# Side-chain swaps in a minibinder for an algal lipoyl(octanoyl) transferase

The target, lipoyl(octanoyl) transferase from Tetraselmis sp. GSL018: MSRRLEIVNKTCKLLKYREGLALQELFAEQVKISQSASCHLLLLQHNPVYTLGKRGRQEDFREAQQDVLRQGIDVEAVPRGGEVTFHGPGQLVAYPIVNLRELRVGARAWIERLEQCVVDTAAVFGVTAKGQVPGRTGVWVEERKLAALGVKISHGISSHGLALNVSTDLSFFSKIVPCGLPDKEVTSLEKETGEVIDMQNVVKVFCDVFAAEFGYGNVLKANDRTDKLA

The starting binder, 89 residues long: HDDDDDDDDDEEERYESFLQKVRRLLQLILELIRNGGDEDIIERAIELLESAVERYLNGDDDDDNFDDDDDDEIYLDSDGIFRRRRRRR

This is the structural model for those sequences.
């Protein structure tokens, strides 16, 4: 069976975090049944939300949680690795749902190549970034975190993925103190360049880079129509 | 149904596994509806349910039993270490 990359681009609107989870579950079931190296690459932006991964703790944002609740910002416990993080408008979230056993890519190589996809994408926009930093998962501009990565691998199927700050309001990150992690600054493509950067241009570049990195020649854009408004 | 399978415990386990799969897929469909999912996406979820039913009726559901095995889950943490499922206590 020929392997296919299906690009599911939902970045024209904001999605609740739980909608993103449900979509990932749907695509994971499709991948499990197909038993192929075909990938669903879900791309989206979330409504503002703080998420607590498997190592996240309520105390990691004690002050921010009270401020968050008064502002009506969601807080979700979530089934990914890592600690607390933030998602919101201007952040490209990419959830590549694929059977890594069928793709013949080991878990560490998967993460490192995803980091490379972000590095290569950032380079197109004039930002020199690094992945594959020992002990510090993510993509970094010097000591500033440009993108976070966190995955769950179940029966060889990867879910969750990465969050790349394009034009994200970075002040939301100051309200979290991850347990056991040193304070690191965050950044974005917009902050590093001083330029307004169109999310759809970043999406196009990332999808092209991802397809090339993993050898997907059969690319389908399933939800490229922007006239589906609810 | 054409095969001579005399183990009633296996059939009961197969049926219970199928019911849990159906319950999970129905919950997925409901969550997609509640969260404003597109008609196309909801239709895909319904097709998954239909396929699960068809596989059960045809006896092709051997692989469906691995969905709930938490021991097969690994997670990447911010320190770059893969860990198995963290138990909450």
């Amino acid at each position: 069976m020929s392997r296919r990359l299906e690009i599911v681009n939902k970045t024209c609107k904001l999605l609740k975090y739980r909608e993103g989870l449900a979509l990932q579950e749907l695509f994971a079931e499709q991948v499990k049944i197909s038993q192929s190296a075909s990938c669903h690459l879900l791309l989206l932006q979330h409504n503002p939300v703080y998420t607590l991964g498997k190592r996240g703790r309520q105390e990691d944002f004690r002050e921010a949680q009270q401020d968050v609740l008064r502002q009506g910002i969601d807080v979700e416990a979530v089934p990914r690795g890592g600690e607390v993080t933030f998602h919101g408008p201007g952040q490209l979230v990419a959830y590549p749902i694929v059977n890594l056993r069928e793709l013949r890519v080991g878990a560490r190589a998967w993460i490192e190549r995803l980091e490379q996809c972000v590095v290569d994408t950032a380079a197109v926009f004039g930002v020199t970034a690094k992945g594959q930093v020992p002990g510090r998962t993510g993509v970094w501009v010097e000591e500033r975190k440009l993108a976070a990565l966190g995955v769950k691998i179940s029966h060889g199927i990867s879910s969750h993925g990465l969050a790349l700050n394009v034009s994200t309001d970075l002040s939301f990150f100051s309200k979290i103190v991850p347990c056991g992690l040193p304070d690191k600054e965050v950044t974005s493509l917009e902050k590093e360049t001083g330029e307004v950067i169109d999310m759809q241009n970043v999406v196009k570049v990332f999808c092209d880079v991802f397809a090339a990195e993993f050898g997907y020649g059969n690319v389908l854009k399933a939800n490229d129509r922007t006239d589906k408004l609810a | 149904h054409d095969d001579d399978d005399d183990d009633d415990d296996d059939e009961e386990e197969r049926y219970e596994s199928f019911l849990q799969k159906v319950r999970r897929l129905l919950q997925l469909i409901l969550e997609l509806i509640r969260n404003g999912g597109d008609e196309d996406i909801i239709e895909r979820a319904i097709e998954l349910l239909e396929s699960a039913v068809e596989r059960y009726l045809n006896g092709d559901d051997d692989d469906d039993n691995f969905d709930d095995d938490d021991d097969d889950e690994i997670y990447l943490d911010s320190d770059g270490i893969f860990r198995r499922r963290r138990r909450r206590r």

The site had two main parts. The binder's two helices lay against a target helix bearing Ala22, Leu23, Leu26 and Glu29, while its first strand paired with the target strand at Val151 to Ile153. All structures and outcomes here are computed predictions, and no affinity was measured.

## Candidate 1: position 66

Swapping the binder's phenylalanine 66 to tryptophan left the modelled interface about as good as before. This loop residue still rested against target His155 but lost its backbone hydrogen bond there. The larger ring was not carried forward.

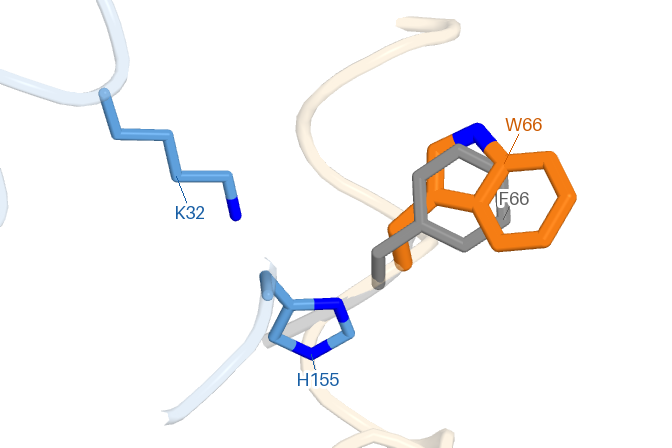
Phenylalanine 66 to tryptophan near target Lys32 and His155, with the old side chain gray, the new one orange and target residues blue. In every panel, a dashed line is a polar contact in that particular model; the text counts only contacts that most of the models share.

## Candidate 2: position 66

Changing phenylalanine 66 to leucine was predicted to be tolerated. Leucine only grazed target His155 and lacked the backbone hydrogen bond, suggesting that this design depended little on either contact. Phenylalanine stayed.

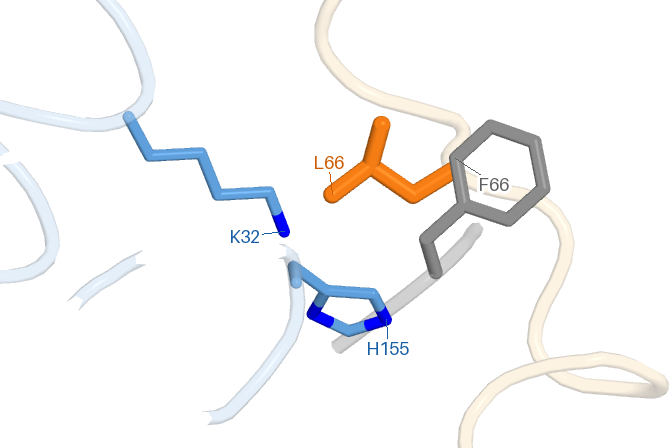
Phenylalanine 66 to leucine, with target Lys32 and His155.

## Candidate 3: position 48

With leucine 48 to methionine, predicted affinity held steady. In the second helix, methionine kept contact with target Leu26 and Glu29 but not Gln30. One flexible hydrophobic side chain seemed able to stand in for leucine, without earning its place.

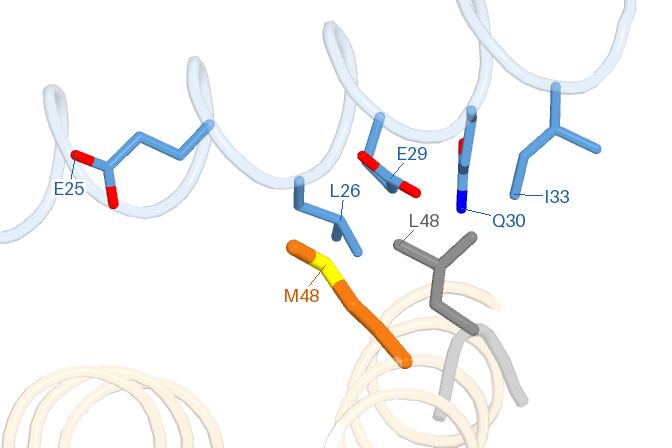
Leucine 48 to methionine, with target Glu25, Leu26, Glu29, Gln30 and Ile33.

## Candidate 4: position 67

Aspartate 67 to proline ranked about level and was set aside. The loop gave up a salt bridge to target Lys32 but also escaped the like charge of target Glu29, effects that may have cancelled.

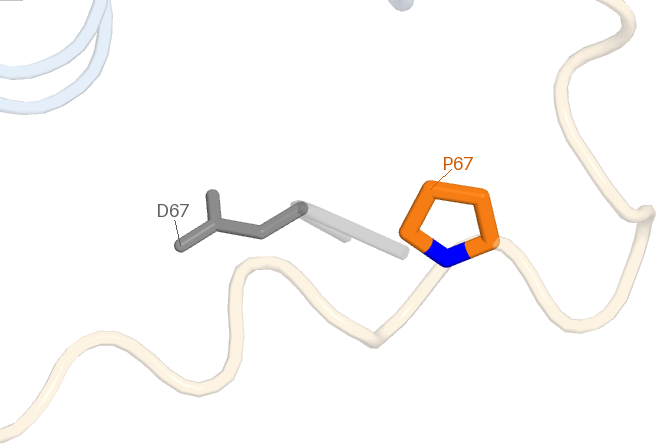
Aspartate 67 to proline, with the old binder laid onto the new pose and no target residue close enough to draw.

## Candidate 5: positions 38 and 76

Aspartate 38 to glutamate, together with leucine 76 to phenylalanine, ranked worse. No reliable arrangement of the complex emerged. Binder Asp38 had formed a salt bridge with target Lys10, while binder Leu76 had nestled against target Ile111 and Thr137 and hydrogen-bonded to the Val151 backbone. A ring might crowd that spot, but either swap could have been responsible.

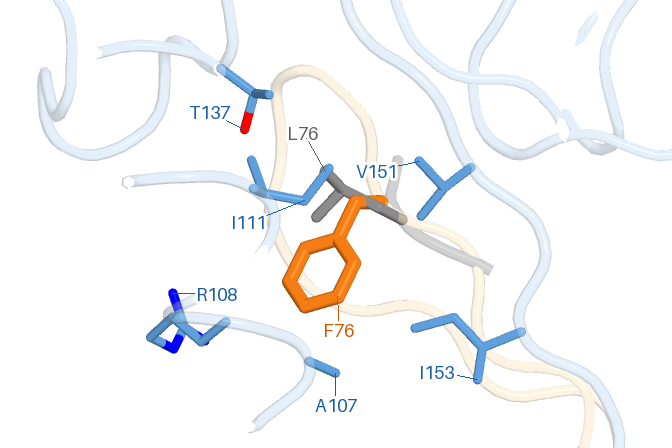
Leucine 76 to phenylalanine, with target Ala107, Arg108, Ile111, Thr137, Val151 and Ile153.

## Candidate 6: positions 24 and 82

Pairing arginine 24 to histidine with phenylalanine 82 to glutamate barely moved predicted affinity. Binder His24 replaced a salt bridge to target Glu29 with a hydrogen bond. Binder Glu82 abandoned target Ala107, Arg108 and Ile111 for a salt bridge with target Arg55, perhaps offsetting the lost packing. Neither swap was kept.

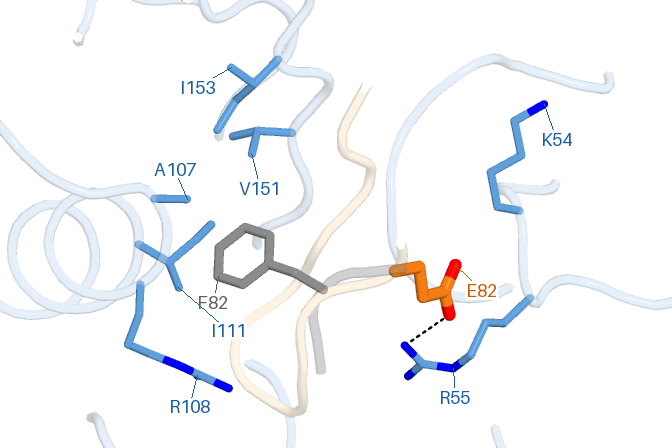
Phenylalanine 82 to glutamate, with target Lys54, Arg55, Ala107, Arg108, Ile111, Val151 and Ile153.

## Candidate 7: positions 28 and 64

The modelled interface deteriorated with leucine 28 to tryptophan plus aspartate 64 to leucine. The binder's placement became uncertain. Its Leu28 had fitted against target Ala22, Glu25 and Leu26, whereas its Asp64 had only brushed target Lys32. Crowding by tryptophan is plausible, although that swap was never tested alone.

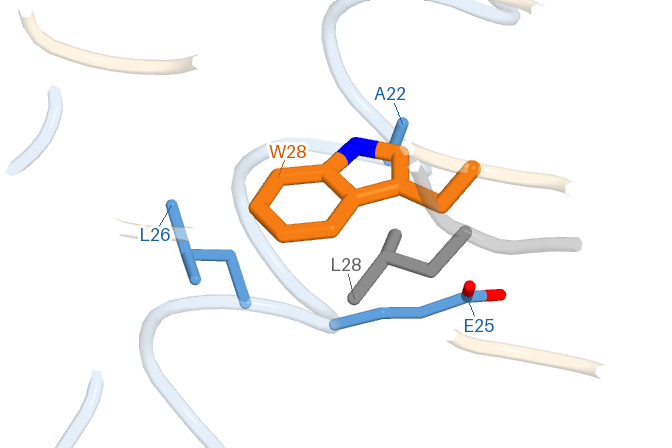
Leucine 28 to tryptophan, laid onto the earlier design's pose, with target Ala22, Glu25 and Leu26.

## Candidate 8: position 32

Predicted affinity increased with leucine 32 to phenylalanine. This first-helix residue retained target Ala22 and Leu23 and now reached Leu26, which binder Leu28 stopped touching. The broader ring probably covered the hydrophobic face of the target helix more fully. This became the best design so far.

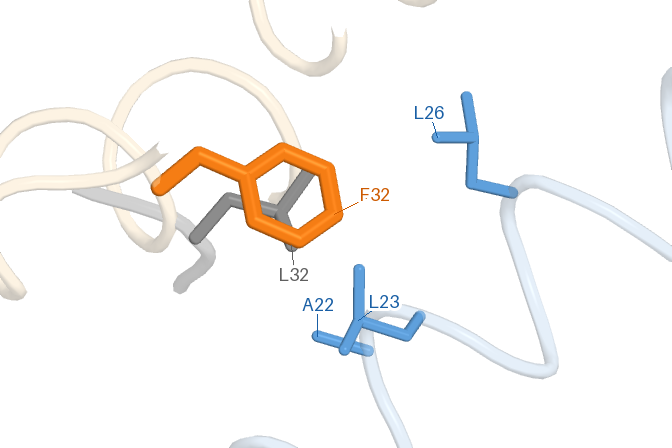
Leucine 32 to phenylalanine, with target Ala22, Leu23 and Leu26.

## Candidate 9: position 73

Glutamate 73 to tyrosine was predicted to be damaging. In the first strand, glutamate had formed a salt bridge with target Lys152 and touched Ser154. Tyrosine lay against the lysine and made a backbone hydrogen bond to target Ile153, but these apparently could not replace the charge pairing.

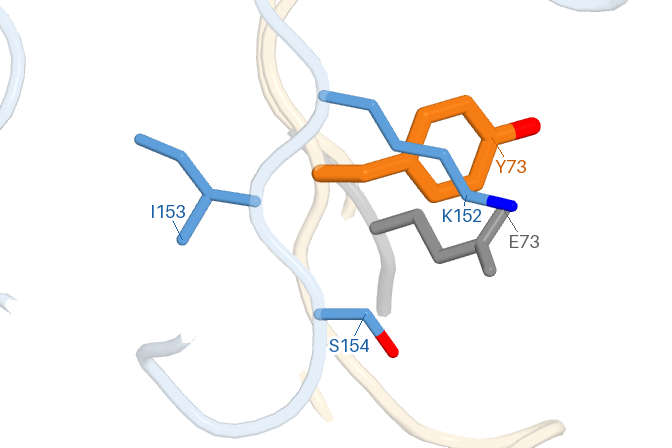
Glutamate 73 to tyrosine, with target Lys152, Ile153 and Ser154.

## Candidate 10: position 65

Asparagine 65 to glutamine made no real difference to the ranking. Neither amide held a lasting contact with the target from this loop position, and asparagine remained.

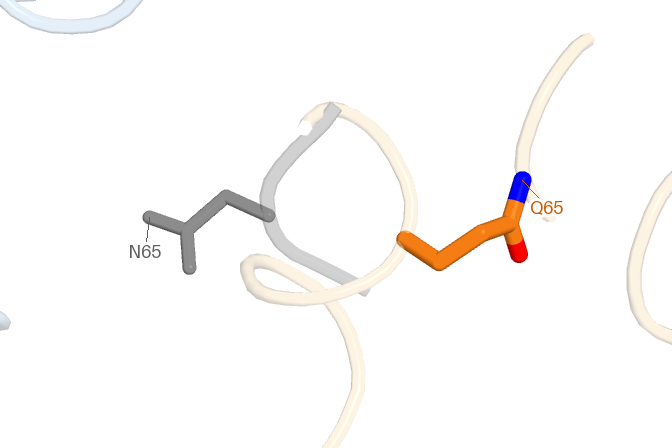
Asparagine 65 to glutamine, with the old binder laid onto the new pose and no target residue within drawing distance.

## Candidate 11: positions 55 and 82

The binder's arginine 55 to leucine and phenylalanine 82 to isoleucine were together predicted to be tolerated. Position 55 lost only a glancing contact with target Ile33. The smaller Ile82 kept target Arg108 but let go of Ala107 and Ile111, again suggesting that the ring was replaceable. The pair was not adopted.

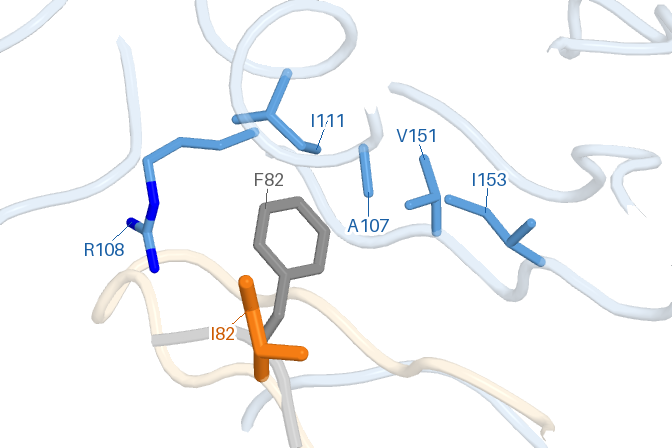
Phenylalanine 82 to isoleucine, with target Ala107, Arg108, Ile111, Val151 and Ile153.

## Candidate 12: position 24

After arginine 24 to isoleucine, the binder was predicted to bind far more weakly. The complex could not be modelled with confidence. This first-helix arginine had no stable target contact in the best design so far, so contacts do not explain the drop. A hydrophobic, branched side chain may suit neither the helix nor the charged target surface nearby.

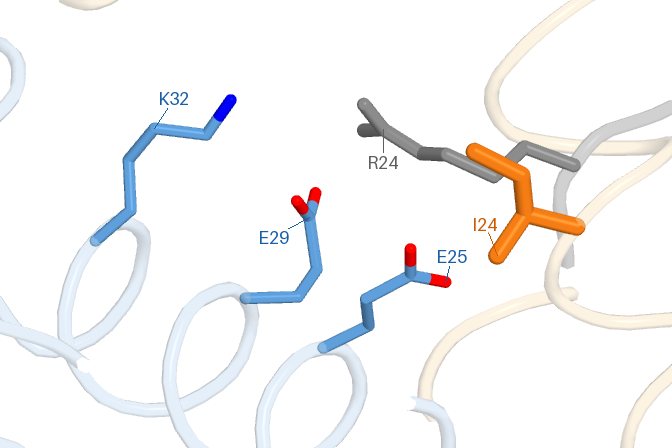
Arginine 24 to isoleucine, laid onto the earlier design's pose, with target Glu25, Glu29 and Lys32.

## Candidate 13: positions 63 and 72

Combining aspartate 63 to glutamine with aspartate 72 to phenylalanine improved the modelled interface. Binder Gln63 merely skimmed target Lys32 and Gln35, and binder Phe72 made no persistent contact. Removing two charges from a very acidic stretch may have helped, but the contacts offer no explanation and neither swap can be credited alone. Both were carried forward.

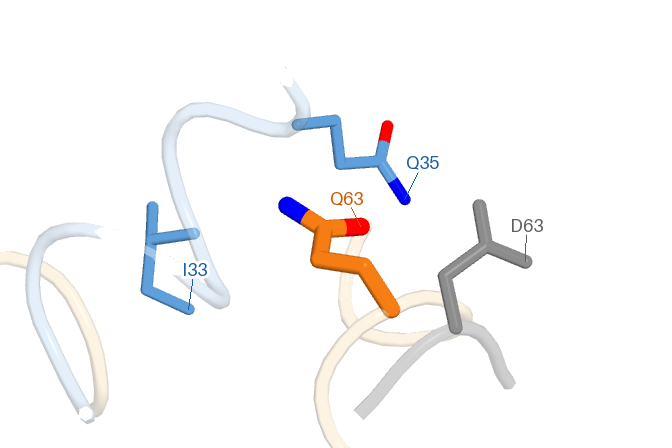
Aspartate 63 to glutamine, with target Ile33 and Gln35.

## Candidate 14: position 73

Predicted affinity decreased with glutamate 73 to tryptophan. The ring touched target Lys152 but sacrificed the salt bridge to it and the hydrogen bond to Ser154. Nearby, binder Leu76 lost its backbone bond to target Val151. As with tyrosine, aromatic bulk appeared a poor substitute for an acid.

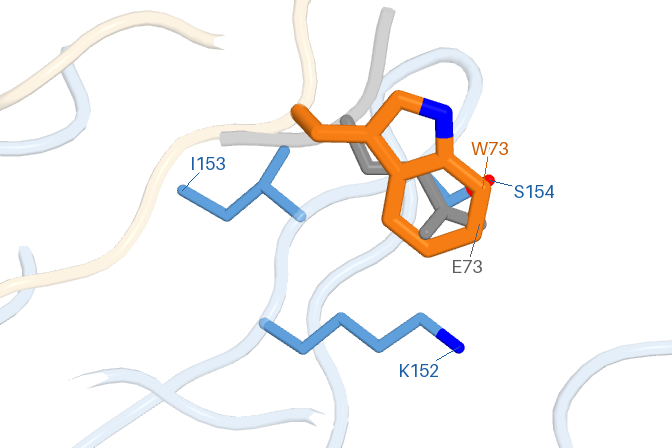
Glutamate 73 to tryptophan, with target Lys152, Ile153 and Ser154.

## Candidate 15: position 73

Glutamate 73 to aspartate was predicted to be advantageous. The shorter acid preserved both the salt bridge to target Lys152 and the hydrogen bond to Ser154. In the preceding loop, binder Asp64, Phe66 and Asp70 gained contacts with target Lys32, Ile157 and Arg101, respectively. Aspartate may have let that loop settle closer, and this became the best design so far.

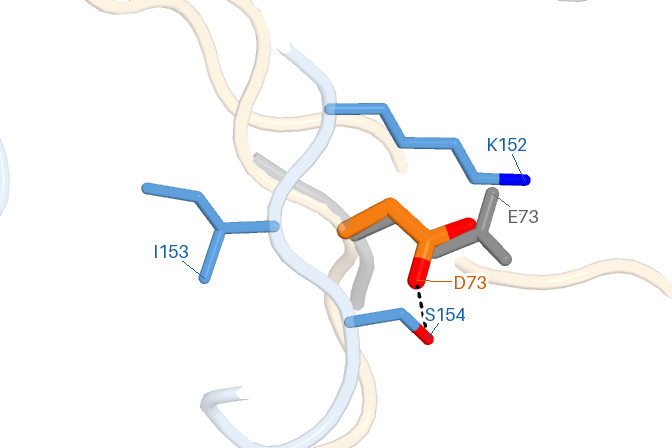
Glutamate 73 to aspartate, with target Lys152, Ile153 and Ser154.

## Candidate 16: positions 32 and 82

Phenylalanine 32 to glycine, alongside phenylalanine 82 to arginine, ranked far worse. No dependable binding pose remained. Glycine removed the ring covering target Ala22, Leu23 and Leu26, and it tends to destabilize helices. Arginine brought positive charge to a position beside target Arg108. Either or both could account for the loss.

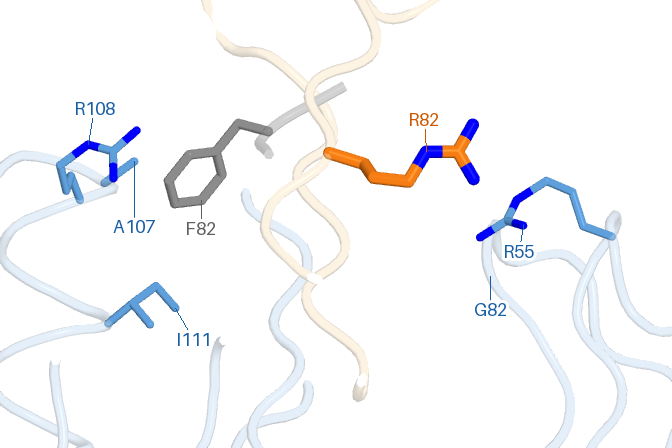
Phenylalanine 82 to arginine, with target Arg55, Gly82, Ala107, Arg108 and Ile111.

## Candidate 17: positions 66 and 74

With phenylalanine 66 to alanine and isoleucine 74 to phenylalanine, the binder was predicted to bind more weakly. Binder Ala66 lost the ring's contacts with target Lys32, His155 and Ile157, while binder Phe74 kept the backbone bond to target Ile153. Lost loop packing is a plausible cause, though the swaps were not separated.

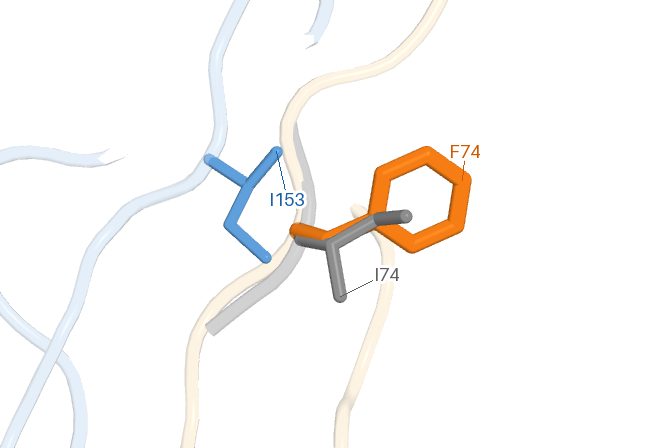
Isoleucine 74 to phenylalanine, with target Ile153.

## What the predictions favor

The best design overall was candidate 15, carrying Phe32, Gln63, Phe72 and Asp73. It ranked far better than the start, with a confidently predicted interface.

Its sequence: HDDDDDDDDDEEERYESFLQKVRRLLQLILEFIRNGGDEDIIERAIELLESAVERYLNGDDDQDNFDDDDDFDIYLDSDGIFRRRRRRR

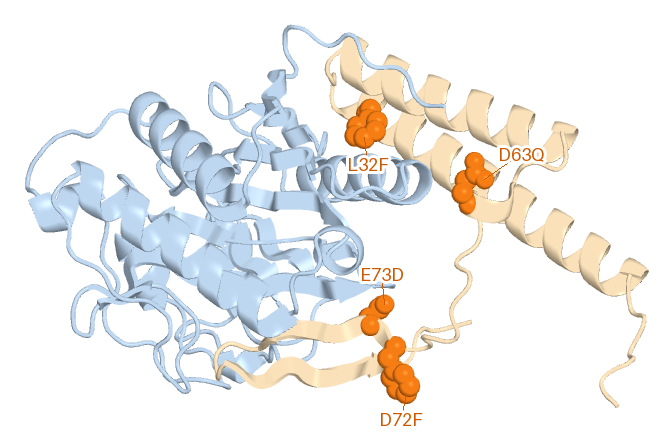
The final complex, with the target pale blue, the binder pale orange and side chains that differ from the start as orange spheres.

On the helical side, the predictions favor hydrophobic cover for target Ala22, Leu23 and Leu26, supplied by phenylalanine at binder position 32 with Leu28, Ile41 and Leu48 around it. Methionine also served at 48, and binder position 24 fared best when polar.

On the strand side, they favor backbone pairing from binder positions 74 and 76 to target Ile153 and Val151, and an acid, preferably aspartate, at binder position 73 facing target Lys152 and Ser154. Binder positions 66 and 82 added packing but accepted some alternatives to phenylalanine.

The clearest things to avoid in the binder are aromatics at 73 and isoleucine at 24. Larger rings at 28, 74 or 76, glycine at 32, alanine at 66 and arginine at 82 also deserve caution, although each was seen only alongside another swap.